# Varying a minibinder against a Smg homolog

The target is the Protein Smg homolog from a Gammaproteobacteria bacterium. Its binding site is a mostly helical surface where aromatic and aliphatic side chains lie alongside a few polar ones. The binder is a 64-residue miniprotein with three helices.

Target sequence: MQSQPTVLDTLVYLFDYLVYEKKERPTIAEMHEELGGAGFAQKDIDRAMQWLTHLNHLQESGADIKQLPSTYAVRQFSREEMVKITPEAQNFIRQLVRMGVLDTQLREIVVHKLMGLDEPVIGKLEVNWVVLMALYNRPGQEANTVWLEQALLDAKPHPSLH

Starting binder: MTLRERFEEVKAEAEAGESPLLYYILMFMVVLEAEREAERTGDPRDIRLYRQAKKRFSILMAAE

This is the structural model for those sequences.
Amino acid sequence: MQSQPTVLDTLVYLFDYLVYEKKERPTIAEMHEELGGAGFAQKDIDRAMQWLTHLNHLQESGADIKQLPSTYAVRQFSREEMVKITPEAQNFIRQLVRMGVLDTQLREIVVHKLMGLDEPVIGKLEVNWVVLMALYNRPGQEANTVWLEQALLDAKPHPSLH
Amino acid sequence: MTLRERFEEVKAEAEAGESPLLYYILMFMVVLEAEREAERTGDPRDIRLYRQAKKRFSILMAAE
């Protein structure tokens, strides 16, 4: 057990549990029990669950994120974002948008949540984890399906069958 | 392209590619779709694909 785990350390453990251990989506109580049993302190569990809950709220509502400080025609990172998010991570985010993995709304949610991590520097690995969690959280699964098909194929397949 | 074909394509690209983080994400998208299809159909073939995709995704994650 690491002493002083970050929010992201706790979330990565939870993500691994959700993907590999659970047959069905667990309840909040089941997630708390798993994290406690793994040895995470209650304060670290609470911080991670708050972060995850906030992510879910942003994906459900969406509206306020669209007005974050991207007022230019081409998305520019703010001064605070540029300090925390490395150029390599910024380029990775741009690549994910270019490929259709992220639309502009989800991009802004991801950037906002990256700024909410307690990591001092955000690299490509942190971006990767936040994107995975956003995709797993899946409010509106049809959007994720469309992006998967666009990312893997040039043609948009019929929604019911190929 | 079937979901089996998408799984195989992402797997092959991950083995050949230089961008492992991208292929983590693409394989995860396959896992999510395979999960939904297996839940929808209950077909043993769909369940097997879901399990294969999850296993491949864990291999990609472990390499990082």

All structures and outcomes here come from computation, and no affinity has been measured. Each trial makes one or two mutations in the parent, meaning the best binder so far, and is judged against it.

## L21F

L21, in binder helix 2, rests against the target's F92, K124, L125 and N128. What does an aromatic ring do here?

Predicted binding is essentially unchanged, and the parent stays. Phenylalanine meets the same neighbors, so its extra bulk seems to add little. Elsewhere, binder S58 loses its backbone hydrogen bond to target Y20.

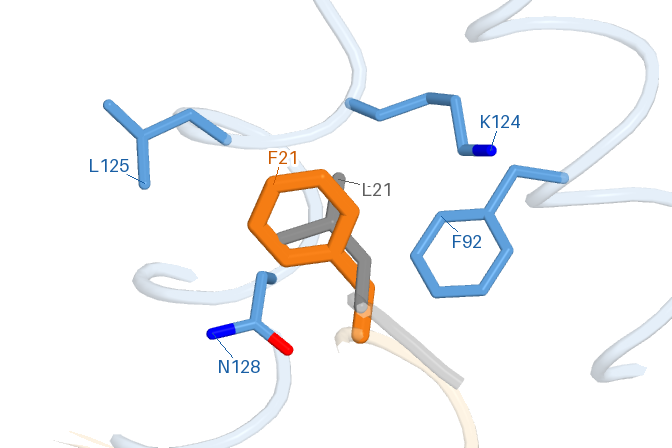
L21F, with the old side chain in gray, the new one in orange, and target F92, K124, L125 and N128 in blue. Each close-up shows one of several predicted models, with close polar atoms joined by dashes; some don't hold up in repeat predictions, and the text doesn't count them.

## F28V

Farther along helix 2, F28 sits among the target's F15, L132, L135 and Y136. How does valine compare?

Predicted affinity falls, so F28 is kept. The variant cannot be placed reliably on the target, but valine is probably too short to span this hydrophobic patch.

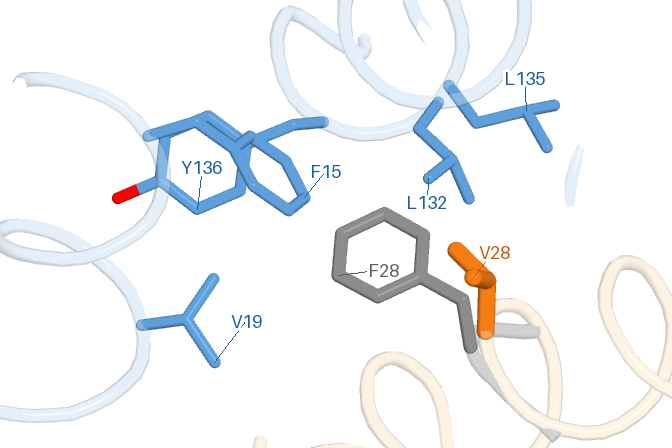
F28V laid onto the parent's pose, with target F15, V19, L132, L135 and Y136.

## L22D+M29G

In helix 2, L22 touches target M99, while M29 reaches target V101, L135 and W147. What happens with aspartate and glycine in their places?

Predicted binding is much weaker, and the pair is dropped without yielding a dependable model of the complex. Either mutation could be responsible: aspartate brings charge to a greasy surface, while glycine removes a side chain and tends to loosen helices.

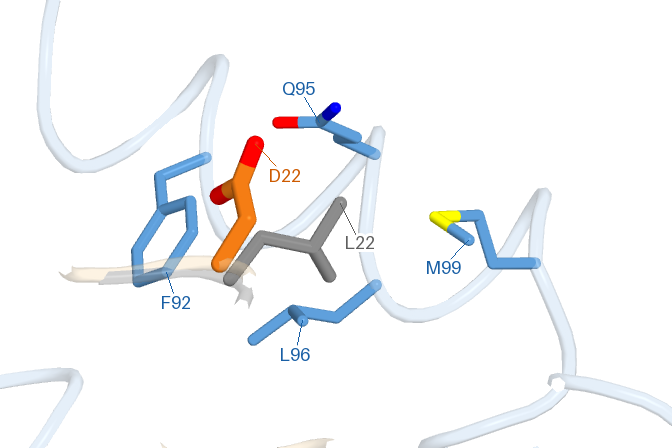
L22D overlaid on the parent's pose, beside target F92, Q95, L96 and M99.

## L32Y+R36T

L32 in helix 2 lies against target L135 and Y136, and R36, a turn later, grazes target Q141 and T145. How do tyrosine and threonine fare?

The predicted effect is negative, and the parent stands. The new contacts are uncertain. Tyrosine may crowd the space that leucine fills, or the beta-branched threonine may suit the helix less well.

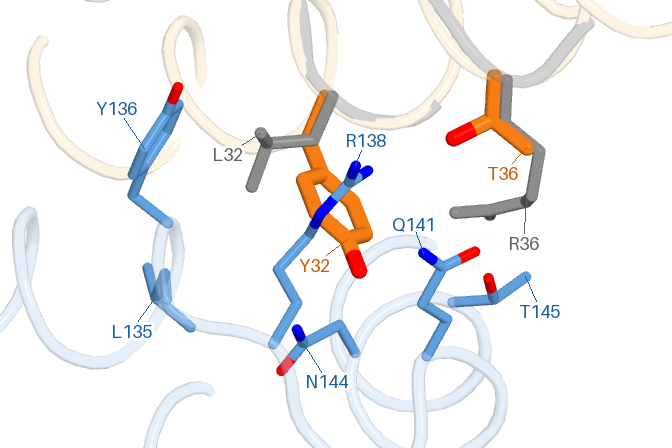
L32Y+R36T laid onto the parent's pose, with target L135, Y136, R138, Q141, N144 and T145.

## L21D+Y24N

Binder L21 contacts target F92, K124, L125 and N128, and binder Y24 also leans on that asparagine. What if both become smaller and polar?

Predicted affinity rises, making this the new parent. D21 still touches target F92 and K124, and now forms a salt bridge with K124 and a backbone hydrogen bond to N128. N24 only brushes target N128 and L132. Elsewhere, binder M61 trades target Y20 for L132, and binder S58 loses its backbone bond to Y20. The new polar pairing is a plausible cause of the gain, though neither mutation is tested alone.

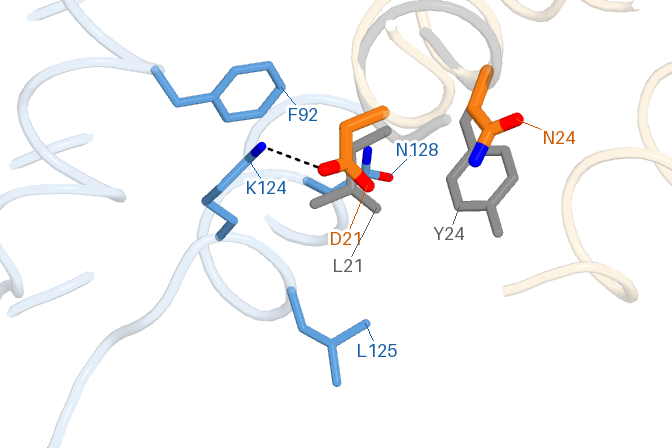
L21D+Y24N with target F92, K124, L125 and N128.

## F28M+K54I

In this parent, F28 is surrounded by target F15, V19, L132, L135 and Y136, while K54 in helix 3 meets target V19 and Y20. What do methionine and isoleucine bring?

Predicted affinity falls sharply, so neither is kept. No trustworthy pose emerges. Read alongside F28V, the result suggests that the patch prefers a broad, rigid ring, although K54I may contribute to the loss.

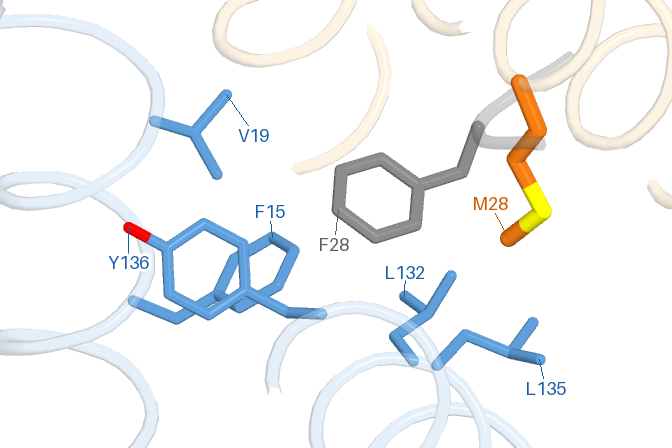
F28M placed on the parent's pose, among target F15, V19, L132, L135 and Y136.

## L22I

Binder L22 rests on target M99. Does it matter where its side chain branches?

It does: predicted binding is stronger, and I22 is carried forward. Isoleucine reaches target F92 and L96 as well as M99, which suggests a closer fit to this hydrophobic spot. Binder N24 also gains a hydrogen bond to target N128. Meanwhile, helix 1 gives up contacts with target T145 and L152, and its E9 loses a salt bridge to target K156.

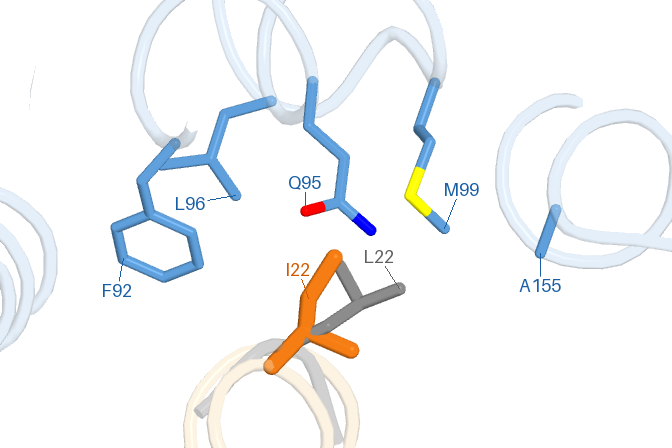
L22I with target F92, Q95, L96, M99 and A155.

## E9P

E9, in binder helix 1, now has no steady partner on the target. What does proline do there?

The predicted effect is strongly negative, and E9 stays. The complex is too uncertain for contacts to explain this. Proline lacks the backbone amide hydrogen that a helix relies on, so a disturbed binder fold is the likely cause.

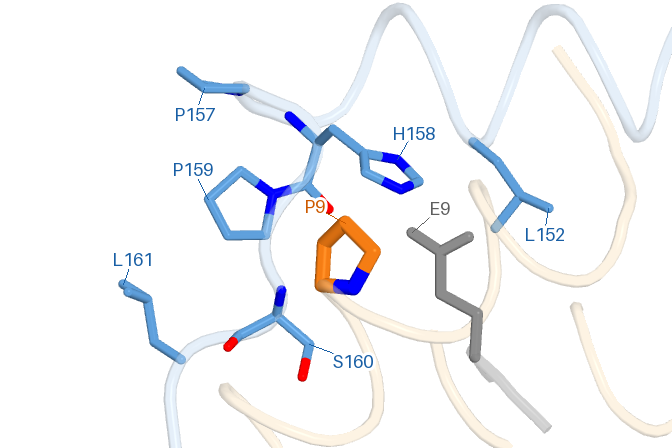
E9P laid onto the parent's pose, with target L152, P157, H158, P159, S160 and L161.

## E13K+S58R

E13 in helix 1 makes no lasting target contact, and S58 in helix 3 touches target Y20. How does the design respond to two positive side chains?

Predicted affinity rises, and both join the parent. R58 lies against target Y20, makes a backbone hydrogen bond to it and forms a salt bridge with target D16. K13 merely skims target L152 and A155. The contacts point toward arginine, but the shift in overall charge could also matter, and the salt bridge does not persist in later models.

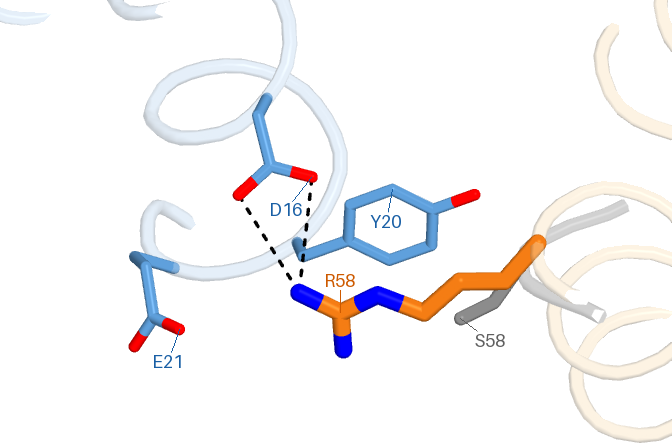
S58R with target D16, Y20 and E21.

## M1R+M61V

M1, at the binder's tip, lightly touches target E149 and L152, while M61 in helix 3 nestles against target W129 and L132. What follows from arginine and valine?

Predicted binding is far weaker, leaving the parent in place. The variant has no reliable pose. Valine may lack the reach of M61, though an effect of M1R cannot be excluded.

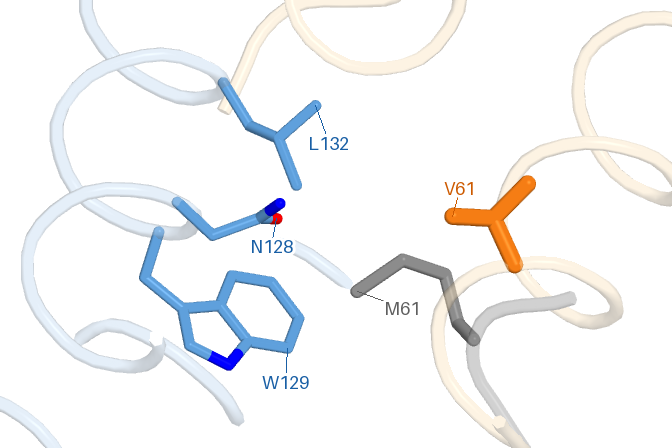
M61V overlaid on the parent's pose, with target N128, W129 and L132.

## N24Q+M61N

Binder N24 hydrogen-bonds to target N128, and binder M61 covers target W129 and L132. What if the first grows by one carbon and the second becomes an amide?

Predicted affinity falls steeply, and both are discarded. With the binder's placement unresolved, the reasons are tentative: glutamine could misalign the hydrogen bond, and asparagine is a short, polar substitute on a nonpolar surface.

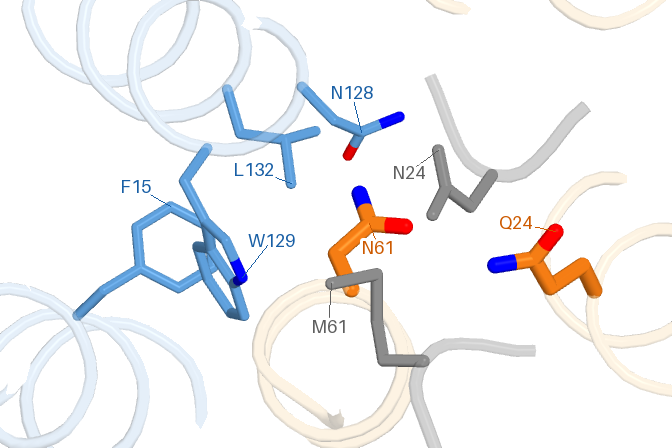
N24Q+M61N laid onto the parent's pose, with target F15, N128, W129 and L132.

## I22V+E64L

In the current parent, I22 contacts target F92 and M99, while the terminal E64 has no settled contact. How do valine and leucine compare?

The predicted effect is positive, and this variant becomes the parent. V22 keeps only target M99, while L64 picks up target L125. The added hydrophobic contact may outweigh the trimming at position 22, but the two effects are not separated.

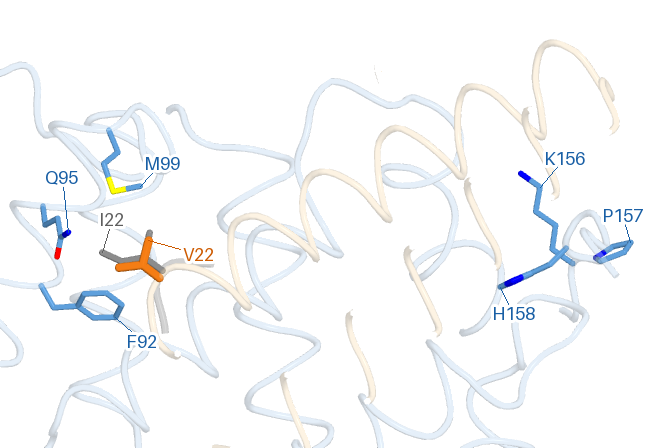
I22V with target F92, Q95, M99, K156, P157 and H158.

## R36H+M61F

Binder R36 now lies against target Q141, and binder M61 against target W129 and L132. What comes of putting a ring at each position?

Predicted binding is weaker, so the parent is retained. H36 keeps target Q141, F61 adds target L125 to methionine's partners, and binder E33 gains a hydrogen bond to target T145. These contacts do not explain the loss, a reminder that touching more residues need not mean fitting better.

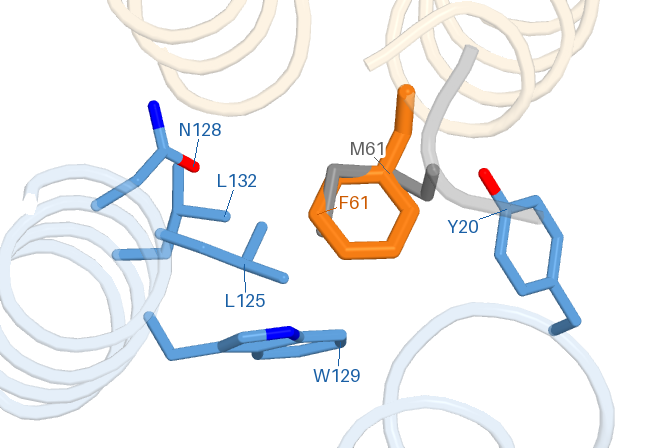
M61F with target Y20, L125, N128, W129 and L132.

## R36Q+R58P

Binder R36 touches target Q141, while binder R58 rests on target Y20 and makes a backbone hydrogen bond to it. What happens when glutamine and proline replace these arginines?

Predicted affinity falls a long way, and the pair is set aside. Q36 has no steady contact, and P58 touches target Y20 without the hydrogen bond. The binder shifts: V22 gains target F92, but D21 and N24 lose their bonds to target N128, and F28 loses target V19. Proline may distort helix 3, with consequences across the interface.

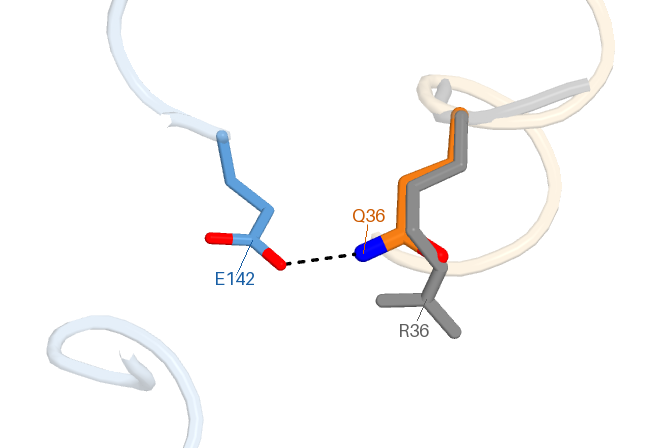
R36Q near target E142, with the parent laid onto the new pose.

## E35F+R58V

E35 in helix 2 has no regular target partner, whereas binder R58 engages target Y20. What do two hydrophobic replacements do?

Their predicted effect is strongly negative, and neither is adopted. F35 finds target E149 and binder K54 bonds to the backbone of target V19, but V58 has no steady hold on the target. Losing the contact with Y20 may be costly, and an acidic side chain is probably a poor partner for the new ring.

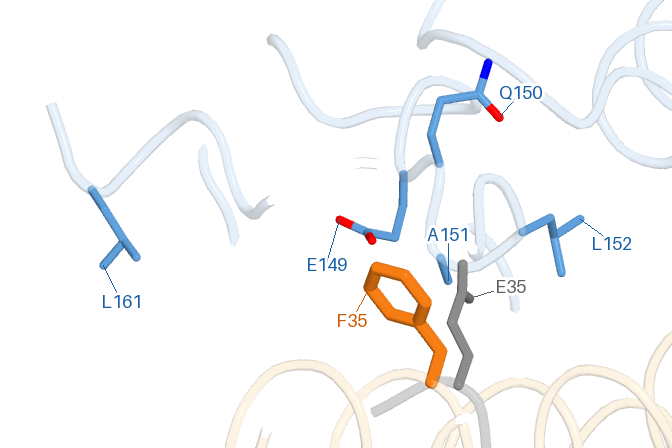
E35F with target E149, Q150, A151, L152 and L161.

## D21Y+R58M

Binder D21 touches target F92, pairs with K124 and bonds through its backbone to N128, while binder R58 sits on target Y20. How do tyrosine and methionine perform?

Predicted affinity holds about level, and the parent stays. Y21 lies against target F92, K124, L125 and N128, M58 keeps target Y20 without the hydrogen bond, and binder V22 gains target F92. Broader packing may compensate for the lost polar interactions, or the mutations may offset each other.

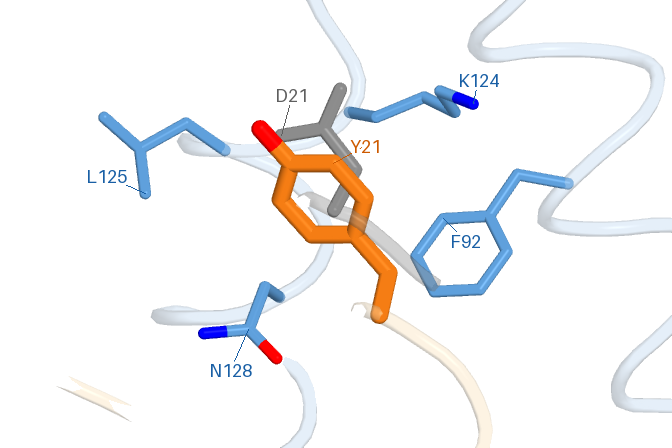
D21Y with target F92, K124, L125 and N128.

## D21E+F57W

Binder D21 forms its salt bridge with target K124, and F57 in helix 3 contacts target F15 and L132. What if each keeps its character but grows?

Predicted binding is weaker, so D21 and F57 remain. Glutamate preserves aspartate's interactions, W57 adds target Y20, and binder K54 gains a backbone hydrogen bond to that tyrosine. However, binder F28 loses target L135. The larger tryptophan may nudge F28 out of place, though glutamate's extra flexibility could also carry a cost.

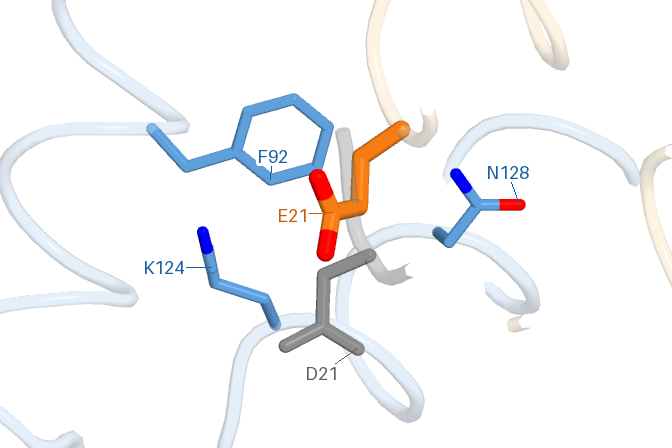
D21E with target F92, K124 and N128.

## S19E+R51E

Neither S19, in the binder loop before helix 2, nor R51, in helix 3, touches the target consistently. What is the effect of making both glutamate?

Predicted binding is much weaker, and the parent is unchanged. The pose shifts, with binder E19 just grazing target Q95 and binder E51 still lacking a partner. The contacts offer little explanation, but the added negative charge may upset the binder's fold or its electrostatic match with the target.

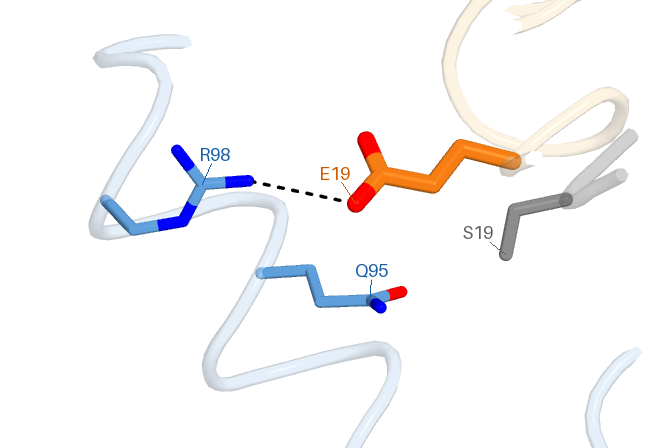
S19E near target Q95 and R98, with the parent laid onto the new pose.

## The best design: E13K+L21D+L22V+Y24N+S58R+E64L

The highest-ranked variant is the parent formed in the I22V+E64L trial. Its predicted binding is far stronger than that of the starting binder, and its interface is modelled with confidence.

Final binder: MTLRERFEEVKAKAEAGESPDVYNILMFMVVLEAEREAERTGDPRDIRLYRQAKKRFRILMAAL

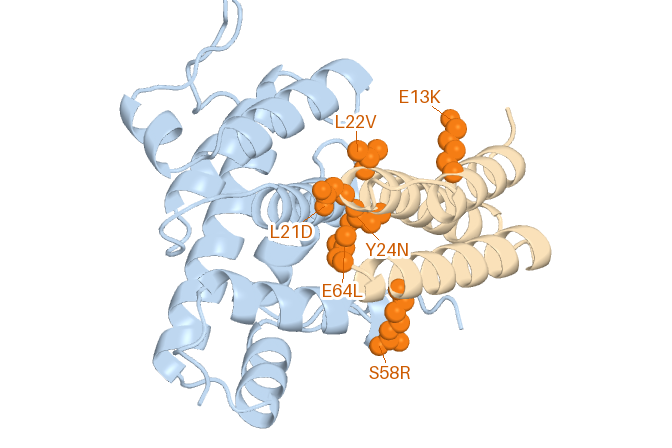
The whole final complex, with the target in pale blue, the binder in pale orange, and side chains that differ from the start as orange spheres.

## What this target wants from a binder

The predictions favor a hydrophobic face built from helices 2 and 3. At its center, binder F28 meets target F15, V19, L132, L135 and Y136, and both variants lacking that ring rank lower. Binder I25, L26, M29, L32 and F57 extend the face, although I25 and L26 are never varied. Position 22 suits a small, branched hydrophobic side chain beside target M99. Methionine is favored at position 61, against target W129 and L132, with the caveat that every alternative comes with a second mutation.

Around this center, the favored design places D21 by target K124, N24 by target N128, R36 on target Q141 and L64 on target L125. Position 21 appears tolerant, accepting aromatic packing as well as a salt bridge. Position 58 seems to prefer a long side chain, such as arginine or methionine, that can lie against target Y20.

The predictions argue against proline or glycine within the helices, and against short polar or charged residues on the hydrophobic face. Extra bulk at positions 32, 57 and 61 appears only in lower-ranked variants, as does glutamate at 19 and 51. Even residues with no steady target contact deserve care, since changing them can greatly weaken predicted binding.